Side-chain edits in a minibinder against a Desulfobacteraceae protein

The site poses the problem of covering exposed nonpolar side chains, spread over helix, strand and loop, while accommodating the lysines and arginine among them. The target is a water stress and hypersensitive response domain-containing protein from unclassified Desulfobacteraceae, and the binder is a 69-residue design with four helices. All structures and binding effects here are computed predictions, and none was measured.

Target sequence: MLRLRLWAILGMVMLSGCAGFGKSFETPRISLVNVEIREAKLFETIFNVELRIINTNETPIILKGLECRLEINGKDLALGVLDSKTEIPAFGSVKVPITLYSSVVDMVRSALHSSTKDSFSYKVTGKLRLESEAWIPPVIPFSSDGELGKDRVKKQGW

Starting binder sequence: NKLKEEYMKALEEKAKDLPSGAIELVELIIEYDGGDGDEEEIIKRMKEILEKNPDLYEDMPKIFIILLQ

Each candidate is made from, and compared with, the current lead, which is initially the starting binder. Edits always refer to binder residues.

Candidate 1. Tyr57Glu and Met60Leu alter helix 4, where the tyrosine rests against target Lys41 and the methionine against target Ala40 and Val104. The modelled interaction gets stronger, and both edits are carried forward. Glu57 stays against Lys41, Leu60 adds Lys41 to the methionine's partners, and binder Ile43 now meets target Phe43. A carboxylate may suit the nearby lysine, and leucine may fill its space with less flexibility, but their contributions cannot be separated.

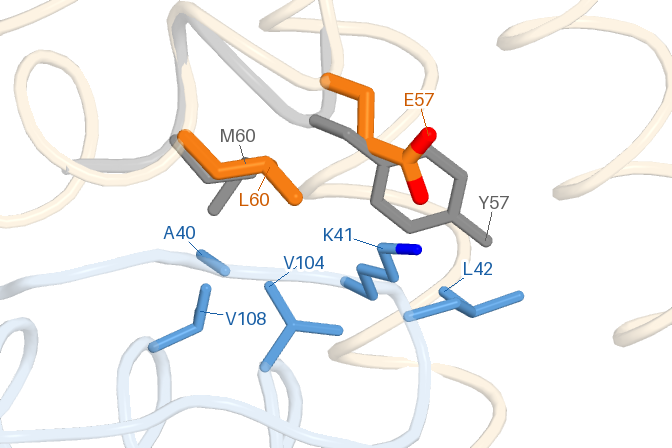
Met60Leu and Tyr57Glu near target Ala40, Lys41 and Val104, with old side chains gray, new ones orange and target residues blue. Here and below, any dashes link polar atoms that lie close in one sampled model; the text follows the consensus of the predictions, so the two can differ.

Candidate 2. Glu57Arg reverses the charge beside target Lys41, while Phe64Met replaces a ring lodged among target Ile37, Phe47, Met107, Ala111 and Val153. The modelled interaction gets much weaker, and no reliable pose emerges. Repulsion from the lysine and poorer filling of the nonpolar pocket are both plausible causes.

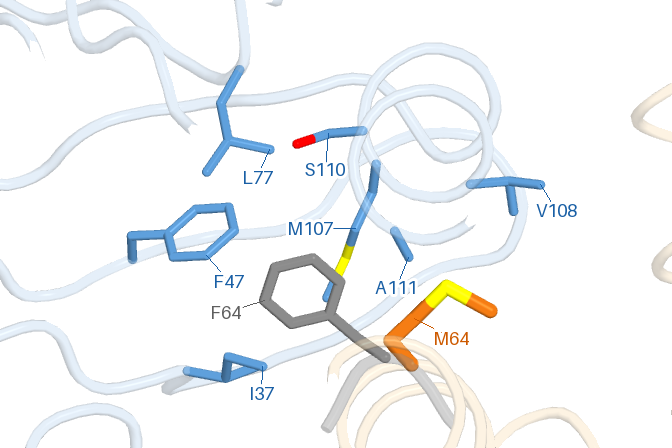
Phe64Met among target Ile37, Phe47, Met107 and Ala111.

Candidate 3. Val26Phe enlarges a residue touching target Val108, and Asp33Trp replaces the salt-bridge partner of target Arg109. The result is a far weaker modelled interaction, with the binder's placement uncertain. Tryptophan cannot preserve the charge pair, and phenylalanine may crowd the target helix; either could account for the loss.

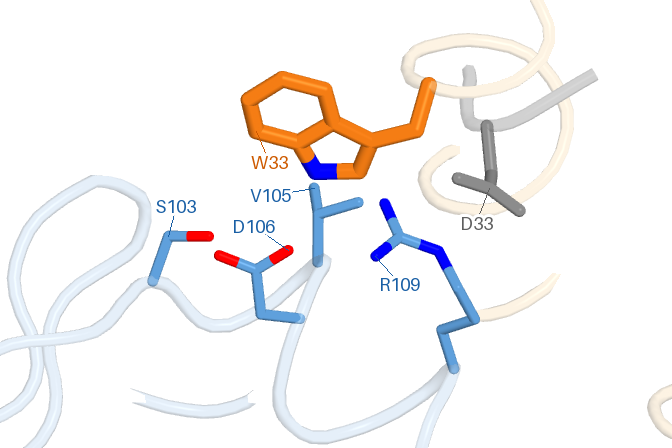
Asp33Trp, superimposed on the earlier pose, near target Val105, Asp106 and Arg109.

Candidate 4. Ile29Glu changes a residue lying across target Val104, Val105 and Val108, and Leu67Val shortens another neighbour of Val108. The modelled interaction weakens sharply, leaving no trustworthy contacts to inspect. Burying a charge against valines is probably costly, although the shorter reach at position 67 may also matter.

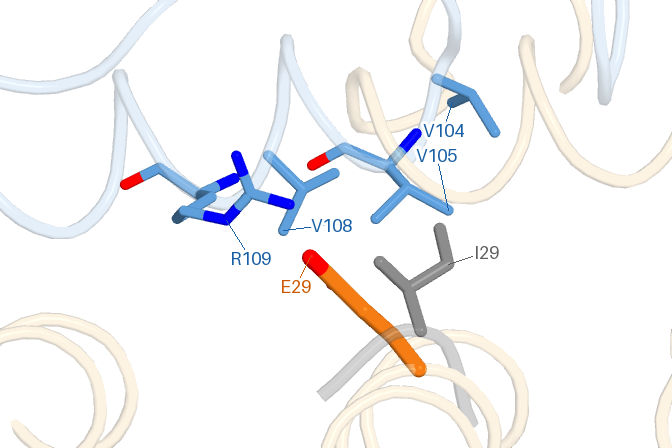
Ile29Glu, overlaid on the earlier pose, beside target Val104, Val105 and Val108.

Candidate 5. Leu60Met restores the original residue beside target Ala40, Lys41 and Val104, while Pro61Gln replaces a proline touching target Ile37, Ala40 and Lys155. The modelled interaction becomes much weaker, and the pose is unresolved. Since the starting design accommodates methionine, suspicion falls on exchanging the compact proline for a flexible polar side chain, though that edit is not tested alone.

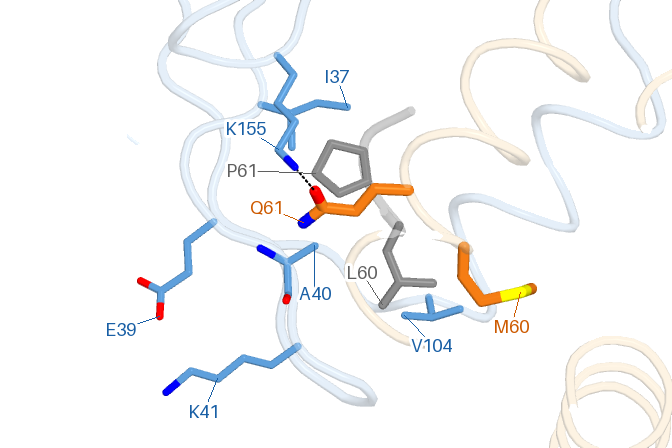
Pro61Gln and Leu60Met with target Ile37, Ala40, Val104 and Lys155.

Candidate 6. Tyr7Glu removes a ring that lies against target Leu112 and His113 and hydrogen-bonds to the latter. Leu68Tyr enlarges a residue nestled among target Ala111, Phe120 and Val153, whose backbone hydrogen-bonds to target Ser114 and Lys150. Together they make the modelled interaction far weaker, with no dependable geometry. Glutamate may cover Leu112 poorly, and tyrosine may be too large or polar for the leucine's space.

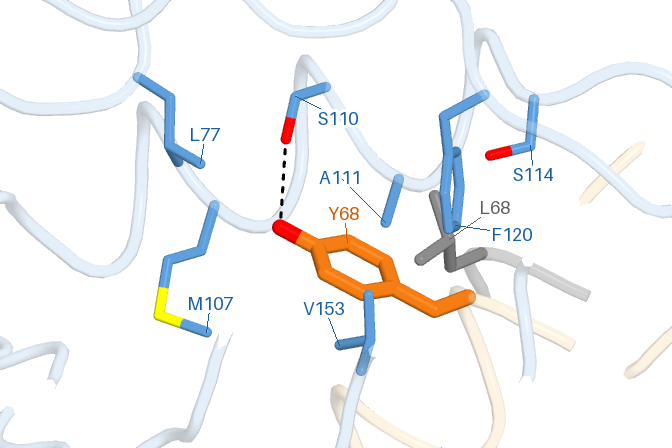
Leu68Tyr among target Ala111, Ser114, Phe120 and Val153.

Candidate 7. Ala10Gly and Leu11Gln change helix 1 residues that only graze target Leu112. The modelled interaction gets much weaker, and the binder cannot be placed reliably. Such marginal contacts do not explain the loss. Glycine may destabilize the helix, or glutamine may disturb the binder's own packing.

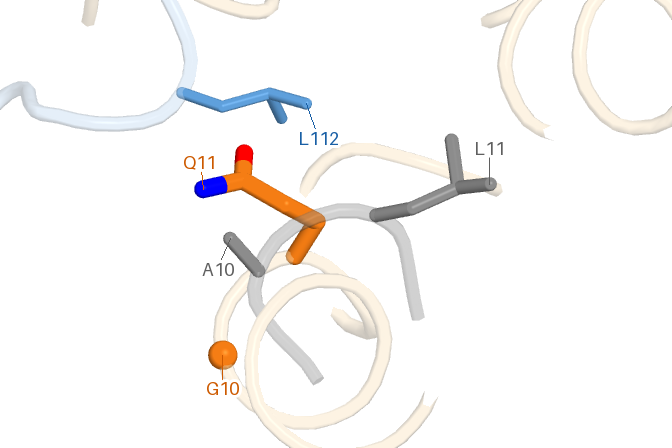
Ala10Gly and Leu11Gln, superimposed on the earlier pose, beside target Leu112.

Candidate 8. Ile65Trp enlarges a residue touching target Ile37, Lys154, Lys155 and Trp158. The modelled interaction is essentially unchanged, so the current lead stays. Trp65 lies against target Val153, Lys155 and Trp158 and hydrogen-bonds to the Val153 backbone. Meanwhile, binder Pro61 loses Lys155 and binder Phe64 loses Val153, suggesting that the gains are offset among the neighbours.

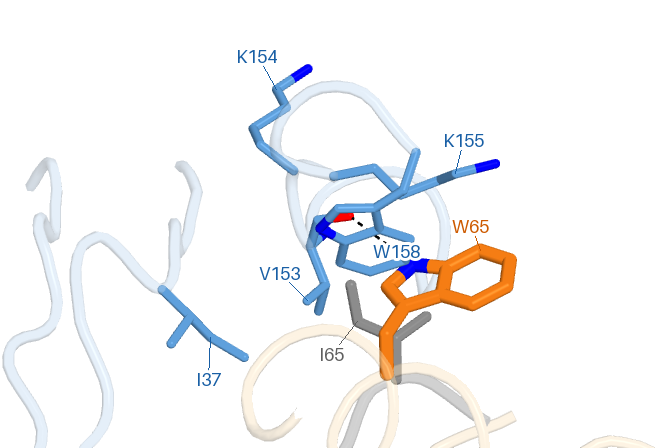
Ile65Trp with target Ile37, Val153, Lys154, Lys155 and Trp158.

Candidate 9. Tyr32Asn puts a small amide in place of a helix 2 ring resting on target Val105. The modelled interaction strengthens, and this candidate becomes the current lead. Asn32 only brushes target Arg109, but binder Met46 now reaches Val105, binder Ala10 meets target Ser114, and binder Lys14 hydrogen-bonds to the target His113 backbone. Binder Tyr7, Asp33 and Lys62 lose their packing against target His113, Arg109 and Trp158, respectively. The benefit probably comes from the binder settling differently without the ring, since the asparagine itself touches so little.

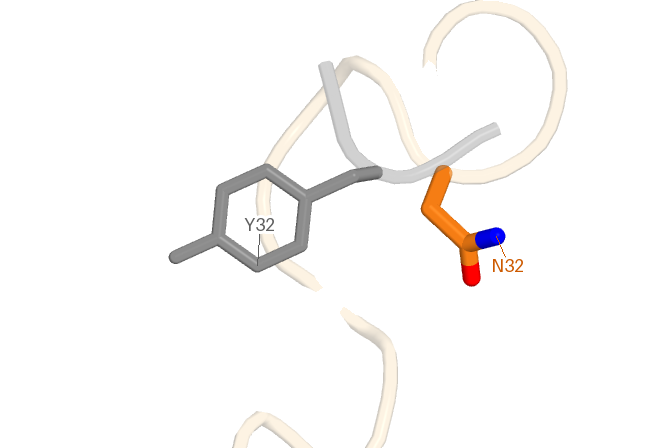
Tyr32Asn, with the old binder overlaid on the new pose and no target residue close enough to draw.

Candidate 10. Lys14Glu removes the donor to the target His113 backbone, and Gln69Arg changes the terminal residue, whose backbone hydrogen-bonds to target Lys150. A much weaker modelled interaction follows, without a credible pose. Glutamate cannot donate the lysine's hydrogen bond, and arginine brings positive charge toward Lys150, but which matters more is unknown.

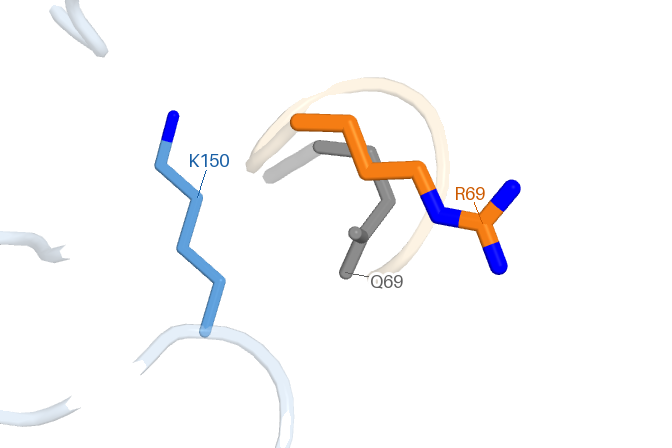
Gln69Arg beside target Lys150.

Candidate 11. Leu25Phe and Lys62Phe introduce rings where the old residues lightly touch target Val104 and Lys155, respectively. The modelled interaction weakens greatly, and the arrangement of the chains is uncertain. A light contact need not mean that there is useful room for an aromatic group, although this pair alone cannot show which edit is responsible.

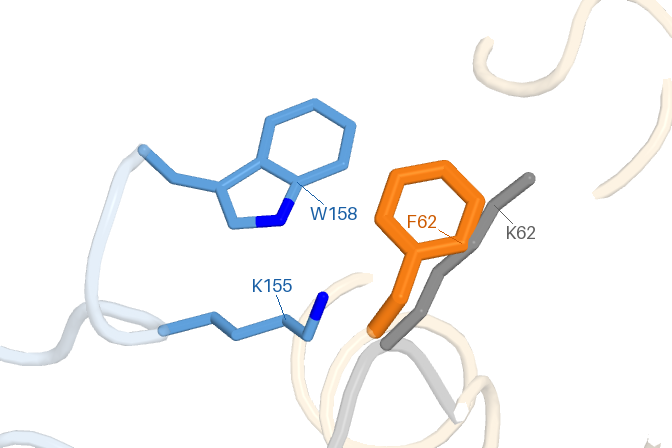
Lys62Phe near target Lys155 and Trp158.

Candidate 12. Lys62Phe, at the fringe of target Lys155, is now paired with Ile65Leu, at a residue touching target Val153 and Lys154 in the current lead. Again the modelled interaction is far weaker and the pose unreliable. The shared Lys62Phe edit is the likelier cause, though leucine's different branching could contribute.

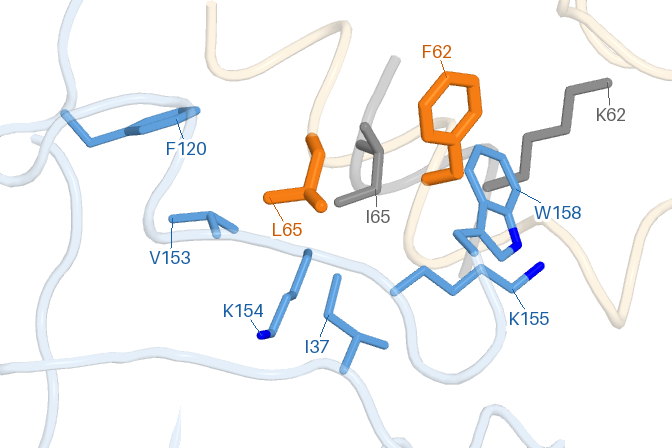
Ile65Leu and Lys62Phe with target Val153, Lys154, Lys155 and Trp158.

Candidate 13. Lys62Phe alone replaces the lysine that skims target Lys155. The modelled interaction gets much weaker, with no well-defined complex. This edit therefore suffices for a large loss, and the effects of Leu25Phe and Ile65Leu remain unknown. The contacts offer little explanation; perhaps a nonpolar ring at this peripheral position favors a competing way of folding or docking.

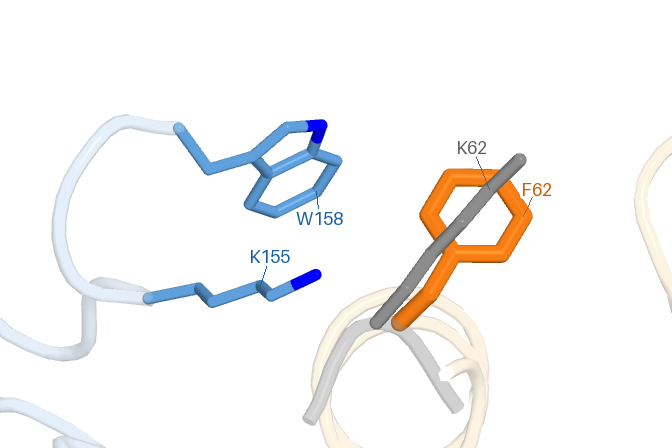
Lys62Phe alone, beside target Lys155 and Trp158.

Candidate 14. Glu6Phe places a ring on helix 1, where the glutamate just reaches target Ser114. The modelled interaction stays about the same, and the edit is not kept. Phe6 only grazes target Leu112, His113 and Ser114. Binder Tyr7 regains packing and a hydrogen bond with His113, and the binder Leu68 backbone bonds to Ser114. However, binder Ala10, Lys14 and Ile29 lose their contacts with target Ser114, His113 and Val104, respectively, so the changes appear to cancel.

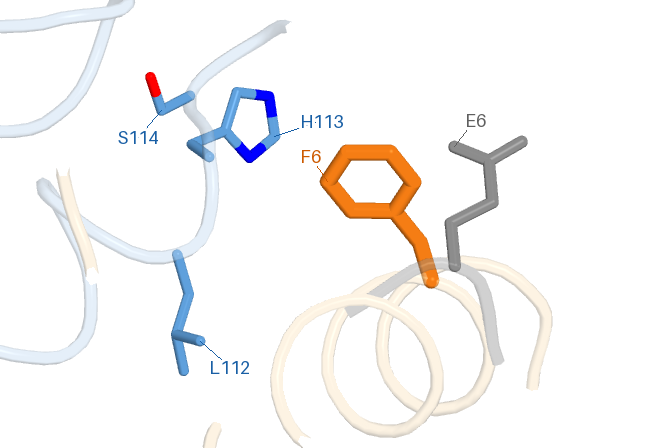
Glu6Phe near target Leu112, His113 and Ser114.

Candidate 15. Lys47Val and Leu50Glu alter helix 3 residues resting on target Phe43 and Leu42, respectively, while Leu60Ile reshapes a side chain touching target Ala40, Val104 and Met107. The modelled interaction gets stronger, and all three edits enter the current lead. Each position keeps its partners, and Ile60 adds target Lys41. Binder Tyr7, Met46 and Ile65 gain target His113, Phe43 and Trp158, respectively, while binder Ala10, Lys14 and Leu67 lose target Ser114, His113 and Ala111. Valine may offer Phe43 a better nonpolar surface, and glutamate may complement the nearby Lys41, but no single edit can be credited.

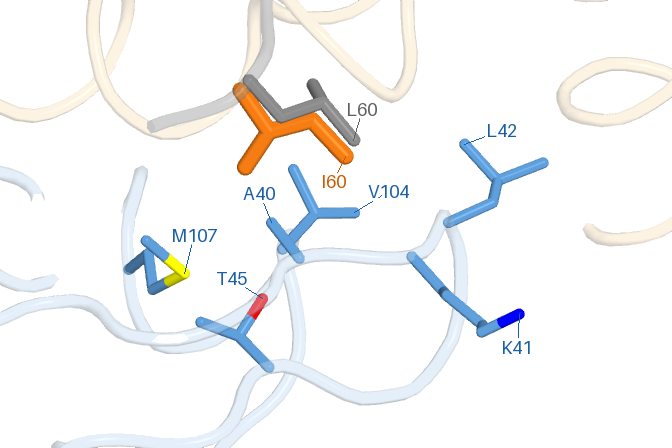
Leu60Ile among target Ala40, Lys41, Val104 and Met107.

Candidate 16. Met46Ala trims a residue spanning target Leu42, Phe43 and Val105. Glu57Phe replaces a residue that touches target Lys41 and Leu42 and hydrogen-bonds to the Leu42 backbone, and Leu68Asn puts an amide where leucine meets target Ala111, Phe120 and Val153. The modelled interaction is much weaker, and no pose can be trusted. Lost nonpolar coverage at positions 46 and 68, or the lost hydrogen bond, could each be responsible.

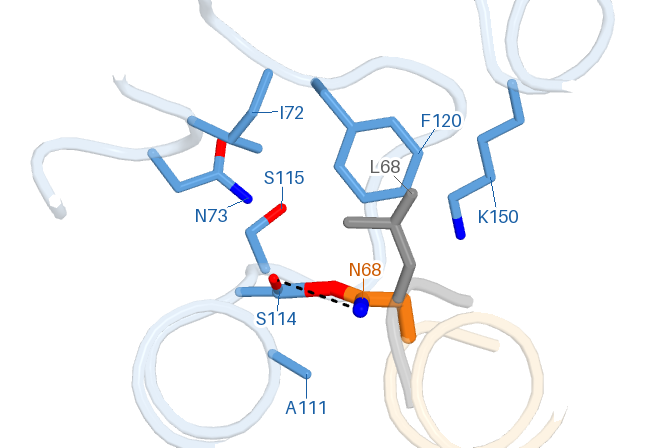
Leu68Asn near target Ala111, Ser114, Phe120 and Lys150.

The best design overall is candidate 15, which differs from the start by Tyr32Asn, Lys47Val, Leu50Glu, Tyr57Glu and Met60Ile. Its modelled interaction is far stronger than that of the starting binder, and its interface is predicted with confidence.

Final binder sequence: NKLKEEYMKALEEKAKDLPSGAIELVELIIENDGGDGDEEEIIKRMVEIEEKNPDLEEDIPKIFIILLQ

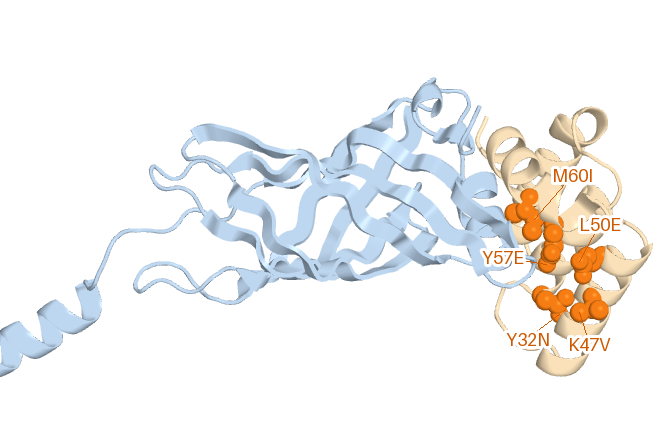
The whole final complex, with the target pale blue, the binder pale orange and side chains that differ from the start as orange spheres.

The predictions favor a closely fitted nonpolar face on binder helix 4. Ile60 and Pro61 cover target Ala40, Phe64 occupies the pocket around target Phe47 and Met107, and Leu68 sits against target Phe120. Aliphatic residues at binder positions 26, 29, 30 and 67, together with Tyr7, cover the target helix from Val105 to His113. Nonpolar residues at binder positions 43, 46 and 47 meet the target loop bearing Leu42 and Phe43.

At the rim, the favored binder has Asp33 paired with target Arg109, glutamates at positions 50 and 57 beside target Leu42, and asparagine rather than tyrosine at position 32, the only improvement traced to a single edit. The predictions clearly disfavor phenylalanine at binder position 62 and show no net gain from the rings tried at positions 6 and 65. With less certainty, because those edits come in groups, they argue against polar or ill-sized residues in the nonpolar face, positive charges beside the target's lysines, and edits likely to loosen helix 1.